A nanobody against a DUF192 domain-containing protein

The target is a DUF192 domain-containing protein from an Alphaproteobacteria bacterium.

Target sequence: MRMLFILIFLIIYSTSSVEAQTCLCIRTAHASTAPCIMAEAARTDAEHRIGLMHRQSLLPHEGMLFFYHPPQPIFMWMKNTLVALDIVFLDHSRTIIHRELNAQPHDLTPRGTSAPVAYVLEVPHGTASAYQMDIGTKLIWNNP

Starting nanobody, numbered sequentially along the chain: EVQLVESGGGLVQAGGSLRLSCVASGITISNNQMAWYRQPPGNERDWVATIVGSRIVYADSVKGRFTVSRDNAKNTLYLQMNSLEPEDTATYYCWDGFEGIWGQGTLVTVSS

Predicted structure:
Amino acid sequence: MRMLFILIFLIIYSTSSVEAQTCLCIRTAHASTAPCIMAEAARTDAEHRIGLMHRQSLLPHEGMLFFYHPPQPIFMWMKNTLVALDIVFLDHSRTIIHRELNAQPHDLTPRGTSAPVAYVLEVPHGTASAYQMDIGTKLIWNNP
Amino acid sequence: EVQLVESGGGLVQAGGSLRLSCVASGITISNNQMAWYRQPPGNERDWVATIVGSRIVYADSVKGRFTVSRDNAKNTLYLQMNSLEPEDTATYYCWDGFEGIWGQGTLVTVSS
Repeated sequence: MRMLFILIFLIIYSTSSVEAQTCLCIRTAHASTAPCIMAEAARTDAEHRIGLMHRQSLLPHEGMLFFYHPPQPIFMWMKNTLVALDIVFLDHSRTIIHRELNAQPHDLTPRGTSAPVAYVLEVPHGTASAYQMDIGTKLIWNNP
Repeated sequence: EVQLVESGGGLVQAGGSLRLSCVASGITISNNQMAWYRQPPGNERDWVATIVGSRIVYADSVKGRFTVSRDNAKNTLYLQMNSLEPEDTATYYCWDGFEGIWGQGTLVTVSS
């Protein structure tokens, strides 16, 4: 009983990736069969506040997709963020309208656009270029 | 405890003016991304205006009539609303976009 409870607790602790059930497969519309970016979803105010804070590393195909409703100007910062990011801003049609490349760790400078934004995609620096995420590109994913 | 508290709502005739206040406690709002939203009766919440640093952006429906300002000494965000129209009737909310915090709202009613 003593060791079994510790193992169950460790199994739950070691499978924390299963609790990220909101991961999305994000592609550009012109490369719909290419390997995707696996993005965690940030939908709530609490999830938006945390974002990618405290992540020690991210793989090039990992990221976070932030959901905003209604569409509005959105600015992002690098508070408590330990990896350099590319920040990609999308309108309601999932089209890239603005990019902030190579946002540096801990930089509190607000980064964004005055145009209405419905989604923000954060990926490691270099990923936006590698996946050809240029302004005017449409992104696709399966969930709302 | 972190809070945003709106005040200054009320009943006003069309063409009139109101000034809304949003007082922050538990956080410092200087240079934060702050915004005003409104929810008309029976409708979805609409974006009104955003301030971040020295930049201010307005929804097209309020440009030229509404002015956002921030008093860092009072830790307070303002919305000056002029030339009010019946379509401006709504509950107005203050939002801190970096902290992800909403106020409870203040009701504005514009009578024709």

Every structure and binding outcome described here is computed rather than measured.

Is Gly100His, in the binder's CDR3, expected to strengthen or weaken binding? It is expected to strengthen it greatly. Glycine has no side chain and only grazes the target's Asp45 and Arg49. Histidine rests against both and also reaches His48, all in a helical part of the target. Its flat, polar ring probably suits this charged patch, covering it while still being able to interact with water. His100 enters the baseline, the design against which the next edit is judged.

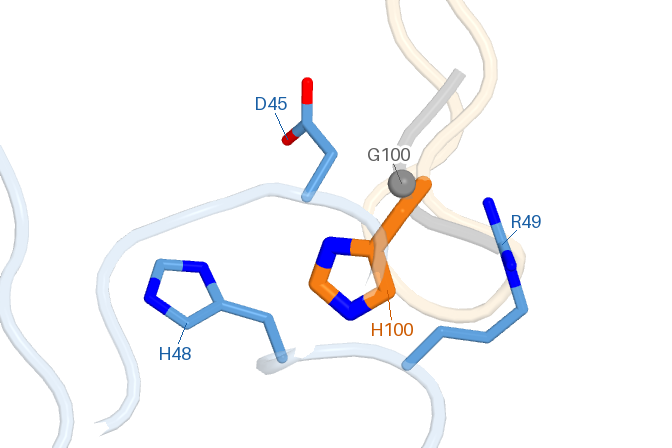
Gly100His beside the target's Asp45, His48 and Arg49, with the old side chain gray, the new one orange and target residues blue. Throughout, dashed lines are the polar contacts of just the one model drawn; some don't hold up in repeat predictions, and the text doesn't count them.

Is it true that Phe98Tyr, also in CDR3, would leave binding unaffected? No, predicted binding drops sharply. Phenylalanine nestles among the target's loop residues Phe75, Met76, Trp77 and Pro110, whereas tyrosine keeps only Trp77. The binder's Trp102 gains some packing against the target's Asp45, but this does not make up the loss. The likely lesson is that this hydrophobic site fits phenylalanine closely and cannot take even an added hydroxyl. Phe98 stays.

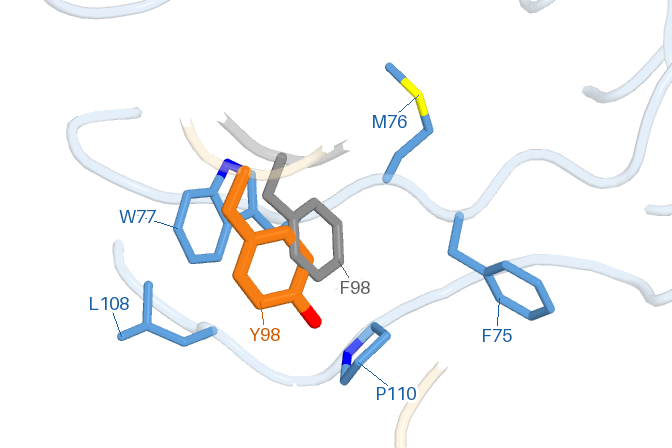
Phe98Tyr with the target's Phe75, Met76, Trp77, Leu108 and Pro110.

In what direction, if any, would Glu99Tyr move binding? Downward, according to the prediction. This CDR3 glutamate forms a salt bridge with the target's Lys79, and its backbone hydrogen-bonds to the target's Arg49. Tyrosine keeps the backbone bond, leans on the target's Trp77 and hydrogen-bonds to Lys79. A neutral hydroxyl seems a poor substitute for a negative charge between these basic residues, even with extra packing. The baseline keeps Glu99.

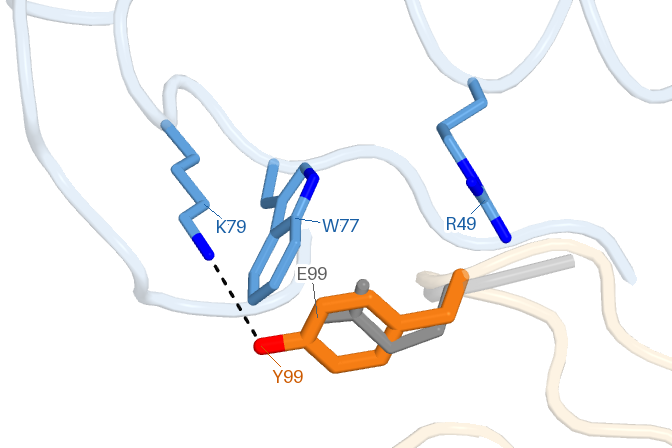
Glu99Tyr with the target's Arg49, Trp77 and Lys79.

Could you say whether Arg55Lys, in CDR2, is a favorable change? It is predicted to be neutral. Arginine lies against the target's Phe75, while lysine only brushes Phe75 and Ser114. Both side chains are long and positively charged, which may be why loosening the contact makes so little difference. With no clear gain, Arg55 remains.

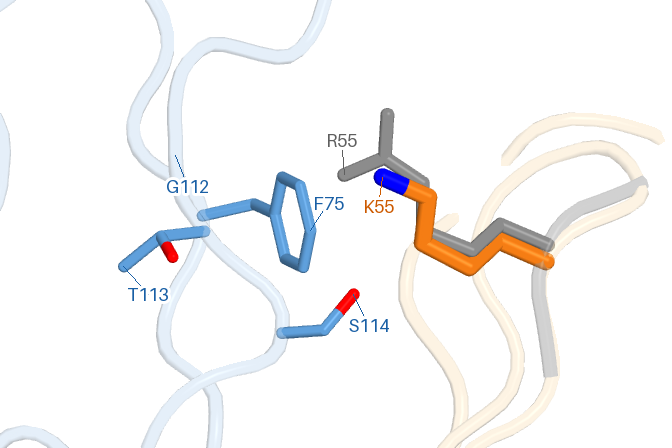
Arg55Lys with the target's Phe75, Gly112, Thr113 and Ser114.

Is binding impaired by Phe98Val? Yes, it is predicted to be impaired. Valine is hydrophobic but short, and it touches the target's Trp77 without reaching Phe75, Met76 or Pro110. Next door, the binder's Glu99 loses its backbone bond to the target's Arg49 and its salt bridge with Lys79. This suggests that the phenylalanine both fills its own site and helps hold CDR3 in position. The edit is dropped.

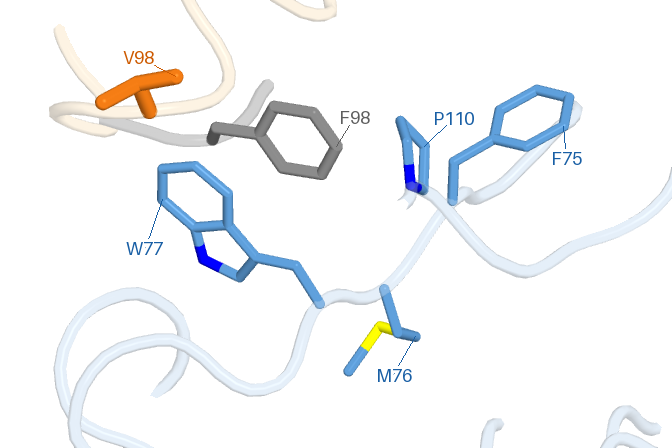
Phe98Val with the target's Phe75, Met76, Trp77 and Pro110.

True or false: the Trp95Phe variant would outperform the baseline? True, it is predicted to bind better. Tryptophan, at the base of CDR3, has only glancing contact with the target's Asp45, Gln72 and Ile74, and phenylalanine grazes just Asp45. Those contacts do not explain the gain. However, the binder's Glu99 now rests against the target's Trp77, so the smaller ring may let the loop settle more closely. Phe95 joins His100 in the baseline.

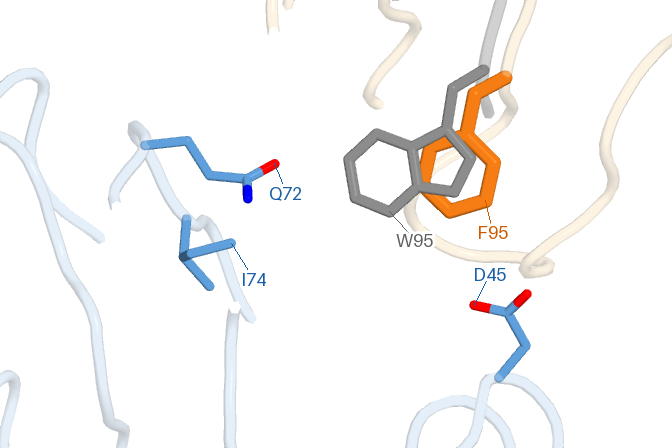
Trp95Phe with the target's Asp45, Gln72 and Ile74.

Is Val57Ile, in CDR2, expected to raise or lower affinity? It is expected to raise it. Valine sits against the target's Pro73 and Ser114. Isoleucine keeps those contacts and, being one carbon longer, also reaches Phe75. It plausibly buries more of that hydrophobic ring while preserving the branched shape that already fits here. Ile57 is carried forward.

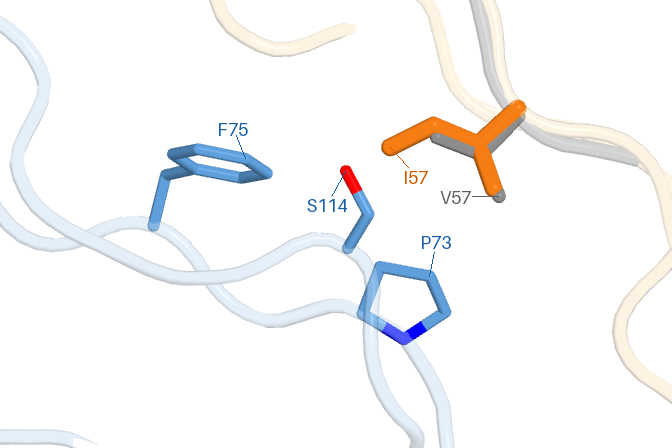
Val57Ile with the target's Pro73, Phe75 and Ser114.

Would Gly97Lys, in CDR3, leave binding as it is? No, binding is predicted to drop. Glycine makes no lasting contact with the target, whereas lysine hydrogen-bonds to the target's Gln72 and to the backbone of Pro73. The new bonds cannot account for a loss. Perhaps pulling a charged group away from water costs more than they return, or the loop needs a backbone shape that glycine adopts easily. Gly97 is retained.

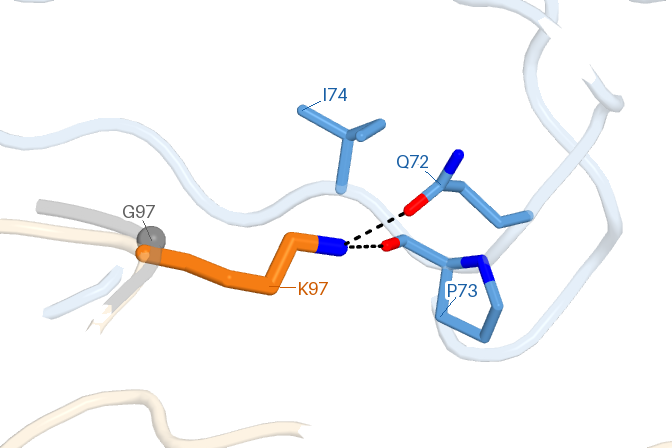
Gly97Lys with the target's Gln72, Pro73 and Ile74.

Which way, if at all, would His100Gly move binding? Steeply downward, in the prediction. This edit reverses the first one, now with Phe95 and Ile57 present. The histidine's packing against the target's Asp45, His48 and Arg49 shrinks to a faint touch on Asp45. The binder's Phe95 makes firmer contact with Asp45, but evidently cannot stand in for it. Covering the helical patch still appears to matter, and His100 stays.

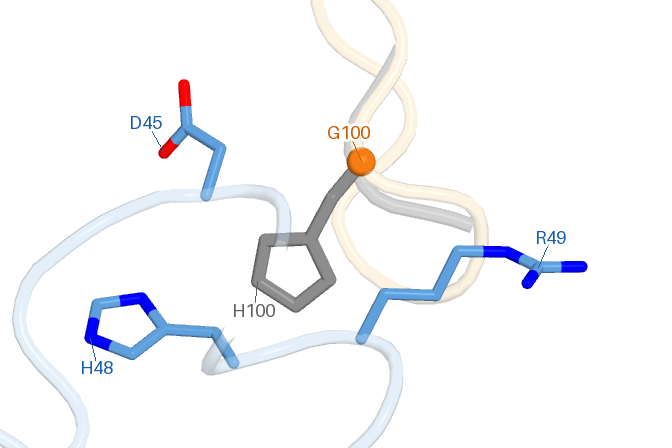
His100Gly with the target's Asp45, His48 and Arg49.

Is Glu99Tyr a favorable change when tried on the present baseline? No, it is predicted to be unfavorable here too. By now the glutamate forms salt bridges with the target's Arg49 as well as Lys79, and it already lies against Trp77. Tyrosine keeps the Trp77 contact and hydrogen-bonds to Lys79, but gives up the salt bridges and the backbone bond to Arg49. The binder's Phe98 also loses touch with the target's Met76. The charge again looks important, and Glu99 is kept.

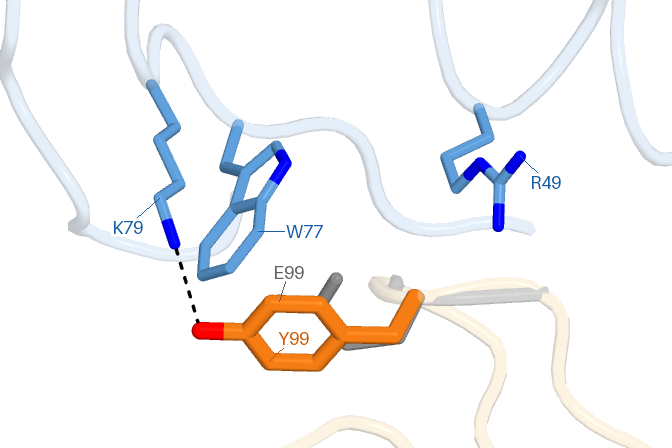
Glu99Tyr with the target's Arg49, Trp77 and Lys79.

Is binding impaired by Thr28Asp, in CDR1? No, it is predicted to be preserved. Neither threonine nor aspartate makes a persistent contact with the target. A negative charge with no partner nearby presumably has little to offer or to disturb. The baseline keeps Thr28.

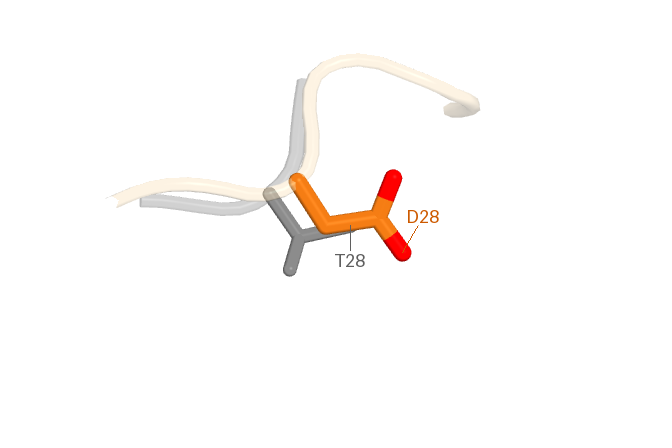
Thr28Asp, with no target residue close enough to be drawn.

True or false: the Phe98Leu variant would outperform the baseline? False, it is predicted to fall far short. Like tyrosine and valine, leucine holds on to the target's Trp77 but loses Phe75, Met76 and Pro110. The binder's Gln33 also loses its hydrogen bond to the backbone of the target's Phe75. Taken together, these trials suggest that being hydrophobic or aromatic is not enough, and that the site needs the particular size and flat shape of phenylalanine. Phe98 remains.

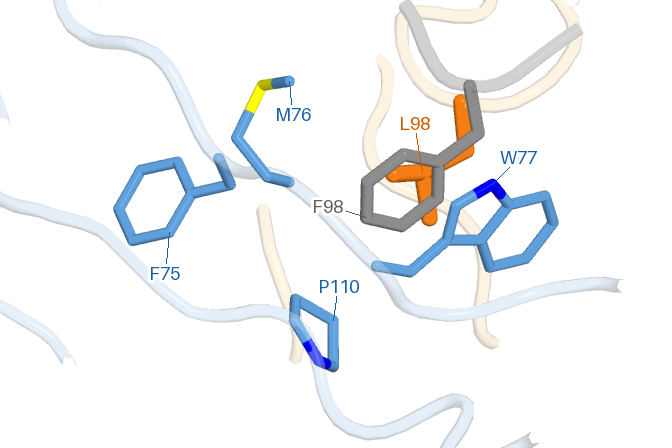
Phe98Leu with the target's Phe75, Met76, Trp77 and Pro110.

Is Arg55Gly expected to enhance or reduce affinity? It is expected to reduce it greatly. Removing this CDR2 side chain ends its contact with the target's Phe75 and leaves nothing in its place. Yet lysine was tolerated with only a light touch on that ring, so lost packing is probably not the whole story. The positive charge may help, or glycine may make the loop too flexible, and these trials cannot separate the possibilities. Arg55 stays.

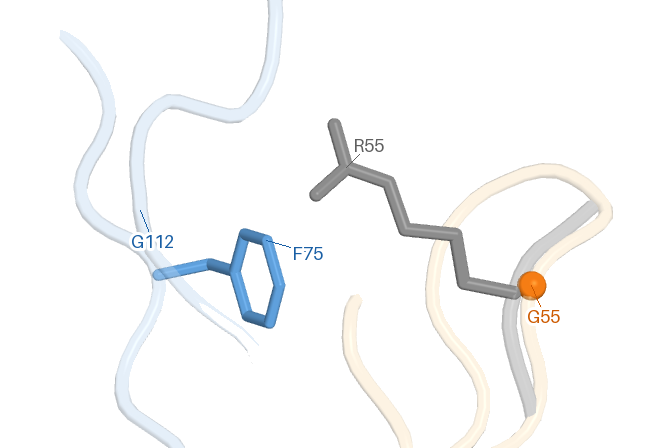
Arg55Gly with the target's Phe75 and Gly112.

Is it true that Gln33Met, in CDR1, would leave binding unaffected? No, predicted binding falls a long way. Glutamine both lies against the target's Phe75 and hydrogen-bonds to its backbone. Methionine, similar in length, preserves the packing but has no amide to make the bond. The likely cost is a backbone group left covered and without a partner, a reminder that even a hydrophobic surface has polar atoms to satisfy. Gln33 is retained.

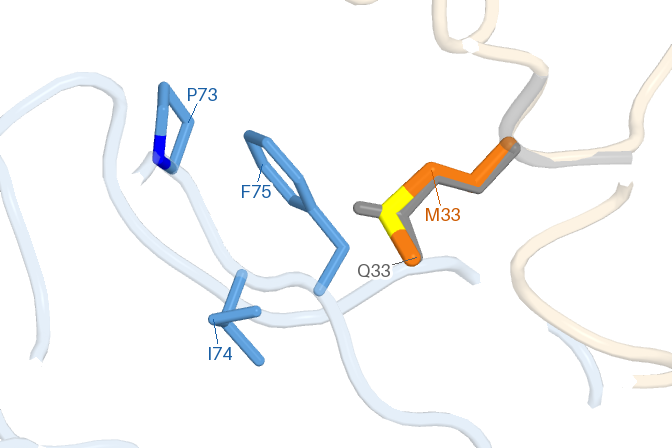
Gln33Met with the target's Pro73, Ile74 and Phe75.

In what direction, if any, would Glu99Phe move binding? Sharply downward, by prediction. Phenylalanine keeps contact with the target's Trp77, but loses the salt bridges with Arg49 and Lys79 and the backbone bond to Arg49. The binder's Phe98 again slips away from the target's Met76. Unlike tyrosine, phenylalanine cannot even hydrogen-bond to Lys79, which may explain its larger penalty. The edit is not kept.

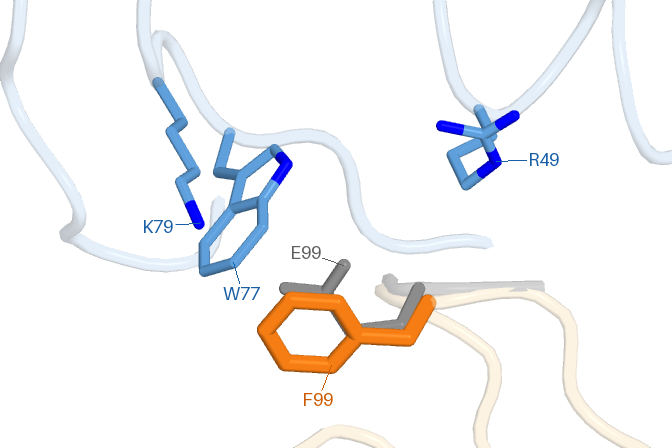
Glu99Phe with the target's Arg49, Trp77 and Lys79.

The best design overall carries Val57Ile, Trp95Phe and Gly100His. It is predicted to bind far better than the starting nanobody, and its interface is modelled with confidence.

Final sequence: EVQLVESGGGLVQAGGSLRLSCVASGITISNNQMAWYRQPPGNERDWVATIVGSRIIYADSVKGRFTVSRDNAKNTLYLQMNSLEPEDTATYYCFDGFEHIWGQGTLVTVSS

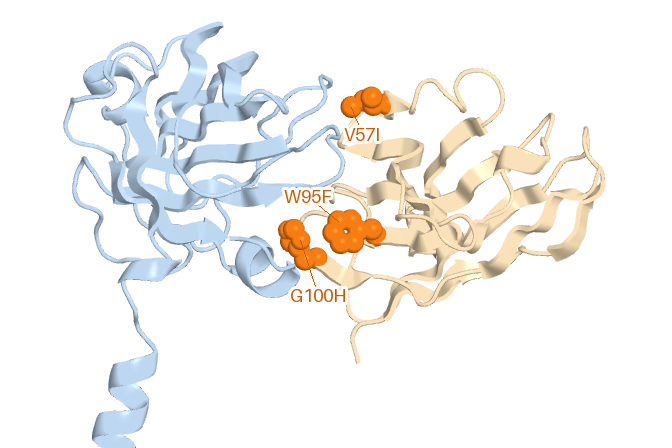
The whole final complex, with the target pale blue, the binder pale orange and the side chains that differ from the start as orange spheres.

So what does this target want from a binder? On the loop surface around its Phe75, the predictions favor closely fitted hydrophobic side chains together with a partner for the backbone. In the binder, that means phenylalanine at 98, isoleucine rather than valine at 57, and glutamine at 33 for the hydrogen bond. Position 55 does well with either arginine or lysine.

Around the target's helical patch and Lys79, the predictions favor polar and charged partners: histidine at binder position 100 against Asp45, His48 and Arg49, and glutamate at 99 to pair with Arg49 and Lys79. At the base of CDR3, phenylalanine is preferred to tryptophan at 95.

Other binder residues complete the modelled interface, though no trial tests them. Tyr37 and Trp47 meet the target's Gln72, with Trp47 also touching Pro73, while Val52 lies against Phe75 and Pro110. The binder's Glu44 and Trp102 hydrogen-bond to the target's His69 and Asp45, respectively.

The predictions argue against tyrosine, valine or leucine at 98, an aromatic ring in place of the charge at 99, methionine at 33, glycine at 55 or 100, and lysine at 97, where even new hydrogen bonds come with weaker predicted binding.